Student: A helical tryptophan stands out at this site on phosphoglycerate mutase from Bdelloidea. The target sequence is: MTKSFSRVHCYFIRHGESEANIQNIYICGQSISCPLTSLGKEQAVLLGKRLKYENMKFDYFLCPTAIRAKQTADIVLEIMNIDTSKLIISNALLEQSQGLWEGMNRLECYTDEIMKKLDELHMEFSAPNGESIRMVQKRAITFLEFYIEQAKKQSIEENREISIVIFSHVHLIRAVLQYYLQSNPKYTWLIKQNNTAISEIVFNQYGISLVKVNDTGHLKFLMPESLEKKLI

The starting nanobody is: QVQLVESGGGLVQAGGSLRLSCAASGFTFDNSLFAWFRRAPGKEREFVAYIFERTGTTEYTDSVKGRFTISRDHAKNTVSLQMNSLRPEDTAVYYCAKFETDEYPLLSYWGQGTRVTVSA

This is the structural model for those sequences.
Amino acid sequence: MTKSFSRVHCYFIRHGESEANIQNIYICGQSISCPLTSLGKEQAVLLGKRLKYENMKFDYFLCPTAIRAKQTADIVLEIMNIDTSKLIISNALLEQSQGLWEGMNRLECYTDEIMKKLDELHMEFSAPNGESIRMVQKRAITFLEFYIEQAKKQSIEENREISIVIFSHVHLIRAVLQYYLQSNPKYTWLIKQNNTAISEIVFNQYGISLVKVNDTGHLKFLMPESLEKKLI
Amino acid sequence: QVQLVESGGGLVQAGGSLRLSCAASGFTFDNSLFAWFRRAPGKEREFVAYIFERTGTTEYTDSVKGRFTISRDHAKNTVSLQMNSLRPEDTAVYYCAKFETDEYPLLSYWGQGTRVTVSA
């Protein structure tokens, strides 16, 4: 039997540079109150300008409660002349919790012994009272598939492509990409996700395609050269 | 591909100074953290100092505060450790290390070390 047309685009965007990113010796984890730096706001502006220039259209707008992701989304939507009230907010999109390690010195937490455990456990490892990447994946996929399945139905019913934009964090995006690609868990940390980078997965009637990973074109082509060296 | 090469070690009298250098290649300075560690004879490797590339933020272990200074040179792609008021207990092999802090697990790269001997 011939499958009905459907095509759903999911665009994953890591938030712009945050105050935690520039004090990176300390483990940030799931902090929700950490804001964007002035550079992070500039990154979000350039992203918004790129998406507007490309005439991008989105049907669903998903965002976590973390201020750094919300600020990124707000800036992007404002530049695109989209009402920020369209953002669907969910804690399912929050960064990996690092539990008791949050606020601690990274070098004191990631000892040689811990690094060996990470090499054994991969996505199953968790900091004390924290989340493993596998736990992040479970909450993220549960939330996202509700919207992806709704979007697939809408694509069939309306005979058009449906686009979802998801603002989130580095480890959440890595977990989602690993899930859909069924990639080897030990390589999940190697999936680069720069601030404001775009990653794209397409779902159609035949399967899944990974179209983009870590696309920072707006930072390289739209930024003055002196700022470009700092953003990448 | 990533390479860290230490230099500047040697023999020095207590109270003297040495400057260690770490030549770094195979990457671009960005969100990396560079550190110096040391291993004294018969002891475990210990943290000495770090510098975060993006902000220049530094931190030192208590026993070297006020005596050691970590710095970076973007143009030469080097990290240095200026060691003043040296004591015999500073005798160790000193290692340069690079950590990529946006990565989980923590990716680390280590040099082969340079020996510092402080005589009474």

How do they meet?

Tutor: The structures are predicted, and every binding outcome is computed from them, not measured. Numbering is sequential along each chain, not by antibody convention. That tryptophan, the target's Trp189, lies against Tyr104 and Pro105 of the binder's CDR3. Nearby, binder Asp102 and Glu103 pair with basic target residues, while CDR2 covers target Ile22, Asn24 and Ile25.

Student: Can Thr101 to Leu with Tyr104 to Phe be regarded as beneficial for engaging the target?

Tutor: No, the pair is predicted to be inconsequential. In the parent sequence, Thr101 hydrogen-bonds to target Asn24, and Tyr104 rests against target Leu118 and Trp189. The variant cannot be placed reliably, so its contacts are unknown.

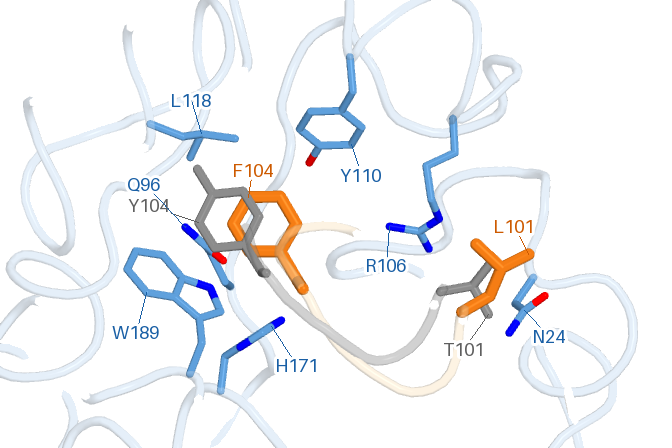
Thr101 to Leu and Tyr104 to Phe near target Asn24 and Trp189, with old side chains gray, new ones orange and target residues blue. Throughout, dashed lines are the polar contacts of just the one model drawn; some don't hold up in repeat predictions, and the text doesn't count them.

Student: Would swapping the parent sequence for the Asp30 to Glu, Phe52 to Tyr variant improve our hit?

Tutor: No, it is modelled as a lateral change. Either acid at CDR1 position 30 only grazes the target's C-terminal tail, and either ring at CDR2 position 52 lies against target Ile22 and Asn24.

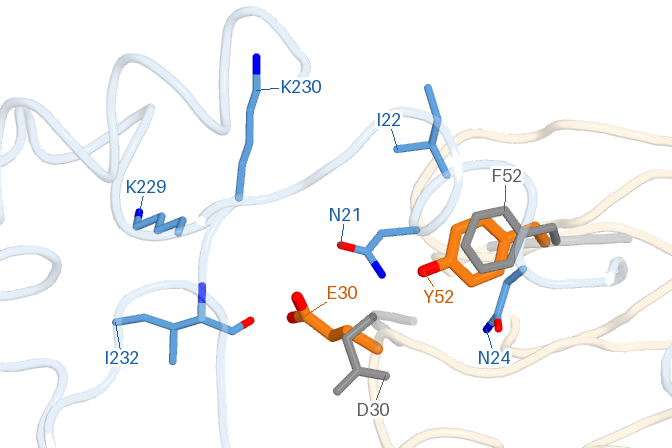
Asp30 to Glu and Phe52 to Tyr, with target Ile22, Asn24 and Lys230.

Student: What is the net effect of Arg54 to Phe with Thr101 to His?

Tutor: A net loss in predicted binding. Phenylalanine cannot reproduce the salt bridge from CDR2's Arg54 to target Glu17. That is a plausible cost, but the pose is uncertain and the histidine may contribute.

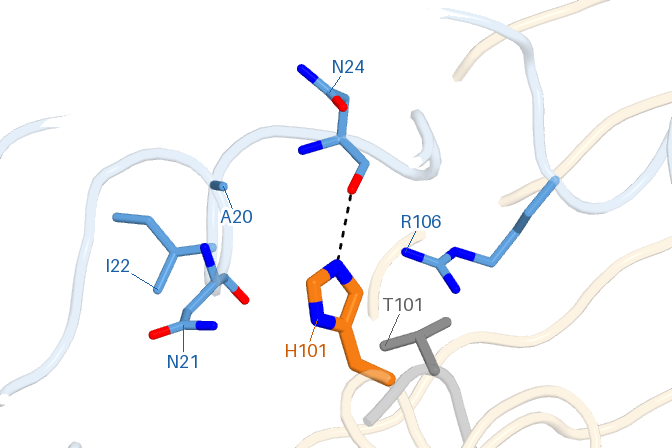
Thr101 to His, with target Asn24 and Arg106.

Student: What consequence does Asp30 to Ile with Leu106 to Ile have?

Tutor: Essentially none for computed binding. CDR3's Leu106 sits against target Arg106, Leu107 and Tyr110. Isoleucine may be a tolerable hydrophobic replacement, though no dependable pose confirms it.

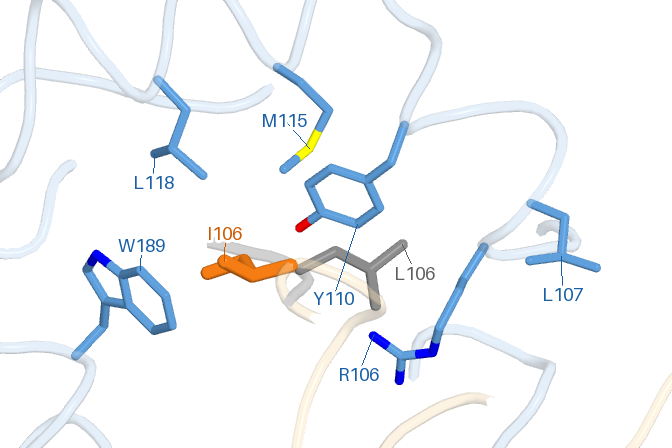
Leu106 to Ile, with target Arg106, Leu107 and Tyr110.

Student: Would Glu103 to Tyr with Ser108 to Arg leave the nanobody binding any differently?

Tutor: Yes, it is predicted to bind more strongly, and this becomes the parent sequence. Position 103 trades salt bridges with target Arg174 and Lys192 for packing against Trp189, Leu190 and Lys192, whose nonpolar parts suit a ring. Binder Ser108 has no lasting contact, whereas the longer arginine hydrogen-bonds to the target's Tyr110 backbone and leans on Met115.

Neighbours adjust too. Binder Tyr104 leaves Trp189 and hydrogen-bonds to the target's Arg106 backbone, Pro105 gains target Met115, and Thr101 loses its hydrogen bond to target Asn24. Neither substitution can take sole credit.

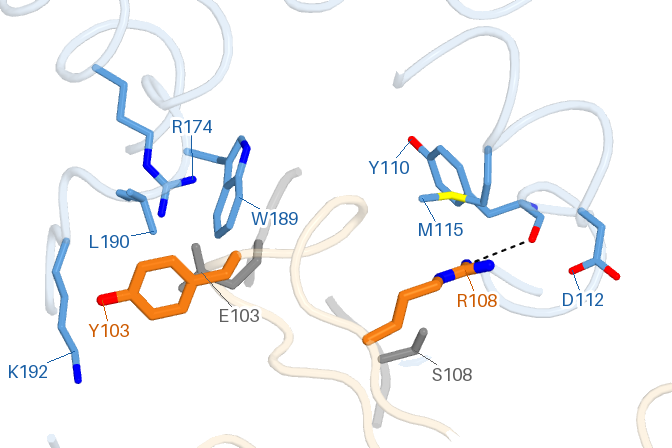
Glu103 to Tyr and Ser108 to Arg, with target Tyr110, Met115, Trp189 and Lys192.

Student: True or false: Leu106 to Ile with the binder's Leu107 to Ile would boost affinity.

Tutor: False; predicted affinity goes down. Binder Leu106 now rests on target Trp189, which binder Leu107 just brushes. Branching nearer the backbone might strain CDR3, but there is no trustworthy pose to check.

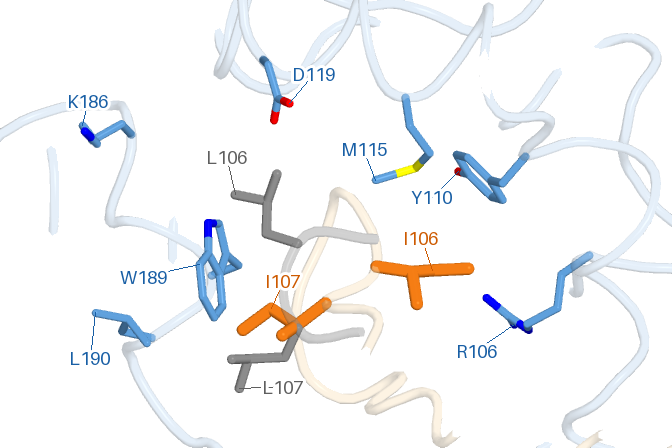
Leu106 to Ile and Leu107 to Ile, laid onto the earlier design's pose near target Trp189 and Leu190.

Student: Can Arg54 to Tyr, Tyr103 to Ala and Leu107 to Gly together be considered beneficial?

Tutor: No, they are predicted to be detrimental. The variant's placement is unclear, but it lacks both the charge that pairs with target Glu17 and the ring that meets Trp189. Glycine may also loosen the loop.

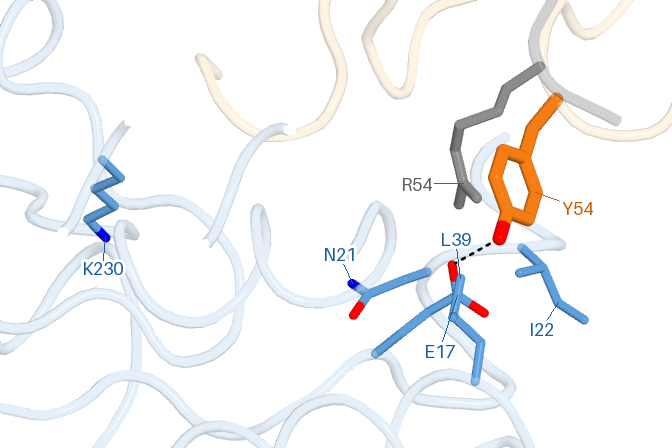
Arg54 to Tyr, with target Glu17 and Ile22.

Student: Would moving to the Thr101 to Leu, Asp102 to Glu, Leu107 to Gly variant improve our hit?

Tutor: No, it is a computed setback. Leu101 keeps contact with target Asn24 and adds Arg106, while Gly107 touches nothing consistently. Asp102 has a salt bridge to target Arg14 and a backbone hydrogen bond with target Arg174, but Glu102 only skims the surface, suggesting that length matters as well as charge. Binder Arg108 also loses its hydrogen bond.

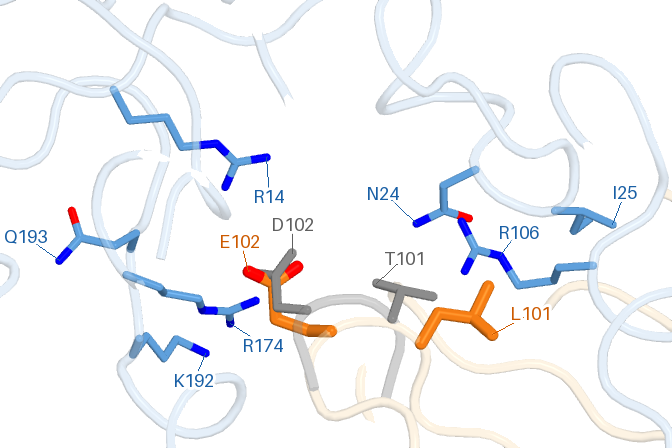
Thr101 to Leu and Asp102 to Glu, with target Arg14, Asn24 and Arg174.

Student: What is the net effect of Asp30 to Gln with Leu107 to Phe?

Tutor: A net loss in modelled binding. Faint contacts with target Ile232 and Trp189 disappear, and binder Arg54 gains packing against target Ile22. These small shifts do not readily explain the loss.

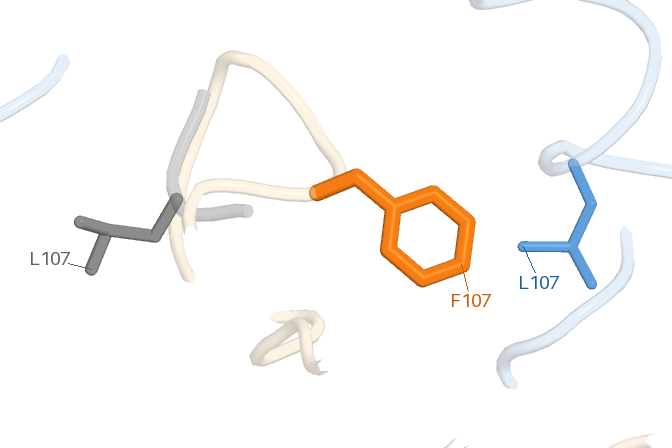
Binder Leu107 to Phe, with the old binder laid onto the new pose and the target's own Leu107 drawn.

Student: What consequence do Thr57 to Phe, Tyr104 to Ile and Leu107 to Glu have?

Tutor: Predicted binding becomes far weaker. No reliable pose emerges. Removing the ring that lies against target Arg106 and Tyr110 could hurt, as could a charge beside Trp189 or extra bulk at CDR2 position 57.

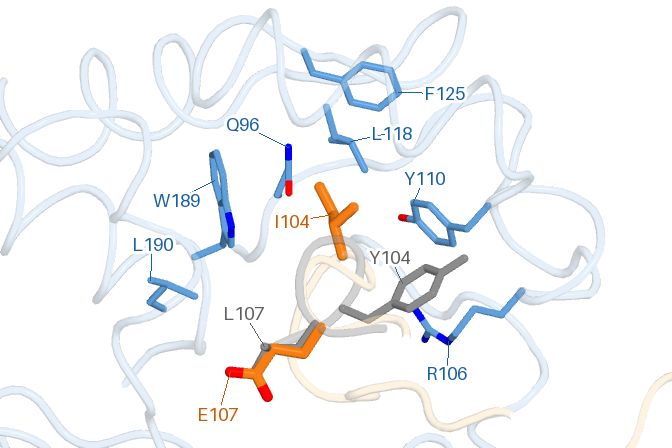
Tyr104 to Ile and Leu107 to Glu, with target Arg106, Tyr110 and Trp189.

Student: Would Thr57 to Val with Leu107 to Asp leave it binding any differently?

Tutor: Yes, more weakly, by prediction. Thr57 has no stable target contact to lose, so an acid beside the target's nonpolar Trp189 is a reasonable suspect. The pose is unresolved, however, and valine is not cleared.

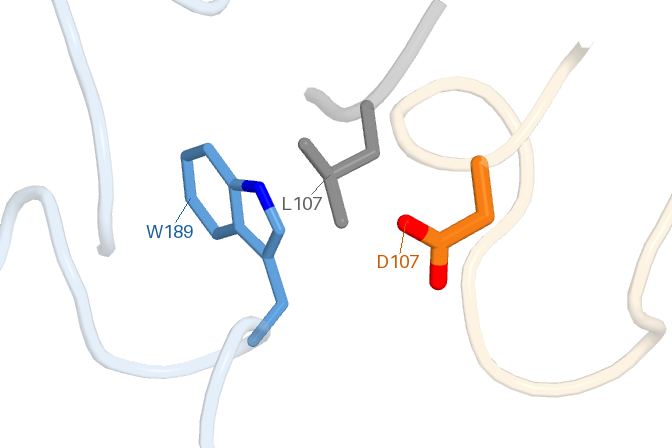
Leu107 to Asp, with target Trp189.

Student: True or false: Tyr103 to Asn with Pro105 to Arg would raise affinity.

Tutor: False; expected affinity falls. In the parent sequence, Tyr103 covers target Trp189 and Leu190, and Pro105 nestles against target Tyr110, Met115 and Leu118. Polar replacements probably suit this hydrophobic surface poorly, although their contacts cannot be assigned.

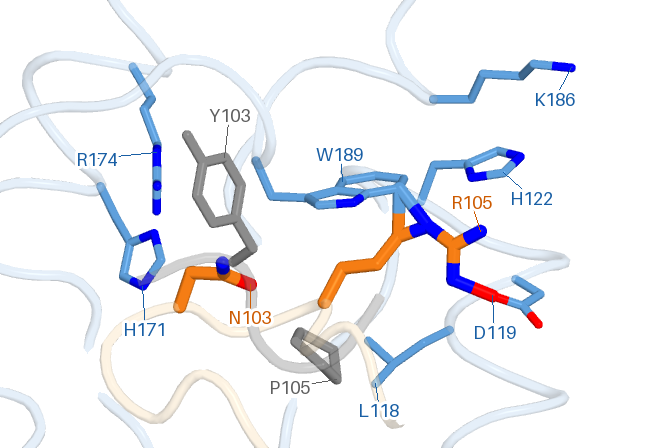
Tyr103 to Asn and Pro105 to Arg, with target Leu118 and Trp189.

Student: Can Tyr104 to Phe with Leu106 to Thr be regarded as beneficial?

Tutor: Yes, the predicted benefit is large, and both substitutions join the parent sequence. Phe104 gives up the hydrogen bond to the target's Arg106 backbone, keeps packing against Arg106 and Tyr110, and adds target Leu107. Thr106 still meets Trp189, and binder Asp102 gains a salt bridge with target Lys192. Smaller side chains may let the loop settle better. Phe104 also appears in the neutral first variant, so any benefit from it may depend on its neighbours.

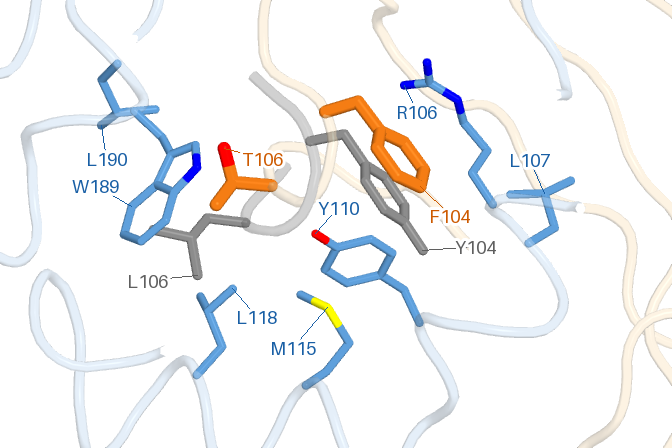
Tyr104 to Phe and Leu106 to Thr, with target Arg106, Leu107, Tyr110 and Trp189.

Student: Would swapping that parent sequence for the Thr57 to Asn, Phe99 to Met, Glu100 to Asp variant improve our hit?

Tutor: Yes, it is a predicted improvement, and all three are kept. Unlike threonine, Asn57 hydrogen-bonds to the target's Ile22 backbone. In CDR3, Met99 retains the hydrophobic contact with target Leu107, and neither acid at 100 engages steadily. Binder Tyr50 gains a hydrogen bond to target Asn24, while Pro105 loses target Met115. The new hydrogen bonds may explain the gain, but no substitution is tested alone.

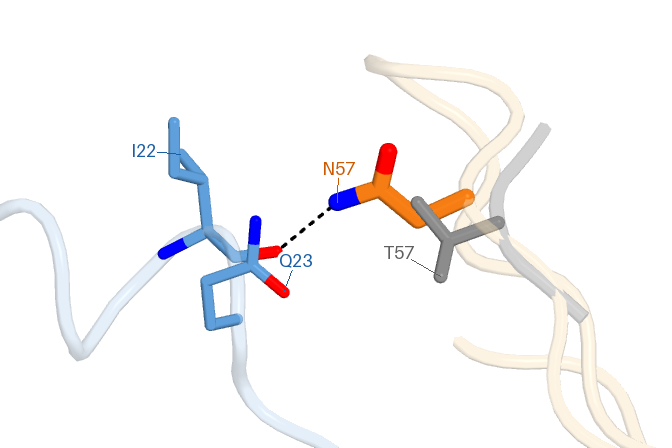
Thr57 to Asn, with target Ile22 and Gln23.

Student: Which design comes out best overall?

Tutor: That last variant, which has a confidently modelled interface and is predicted to bind far better than the start. It carries Asn57, Met99, Asp100, Tyr103, Phe104, Thr106 and Arg108. Its sequence is: QVQLVESGGGLVQAGGSLRLSCAASGFTFDNSLFAWFRRAPGKEREFVAYIFERTGNTEYTDSVKGRFTISRDHAKNTVSLQMNSLRPEDTAVYYCAKMDTDYFPTLRYWGQGTRVTVSA

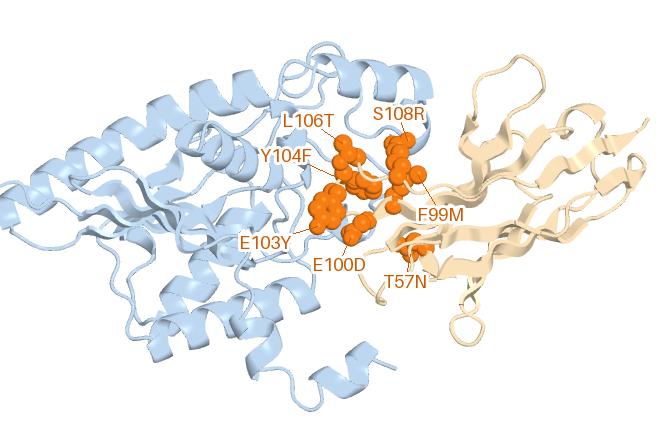
The final complex, with the target pale blue, the binder pale orange and side chains that differ from the start as orange spheres.

Student: So what does this target want from a binder?

Tutor: The predictions favor a CDR3 that fits the hydrophobic surface around target Trp189 and Tyr110: aromatic rings at binder positions 103 and 104, proline at 105, a compact threonine at 106 and leucine at 107. Polar anchors flank that stretch, with a short acid at 102 facing target Lys192 and a long arginine at 108 reaching the target's backbone.

In CDR2, they favor Arg54 opposite target Glu17 and hydrogen-bonding side chains at 50 and 57. The framework takes part too: binder Phe37 and Phe47 join CDR3's Met99 around target Leu107, and binder Arg39 and Arg45 pair with target Asp112.

The predictions discourage replacing the binder's Arg54 with an aromatic, lengthening Asp102, removing the rings at 103 to 105, or substituting its Leu107. Each warning comes from combined substitutions, so blame for any single one remains an inference.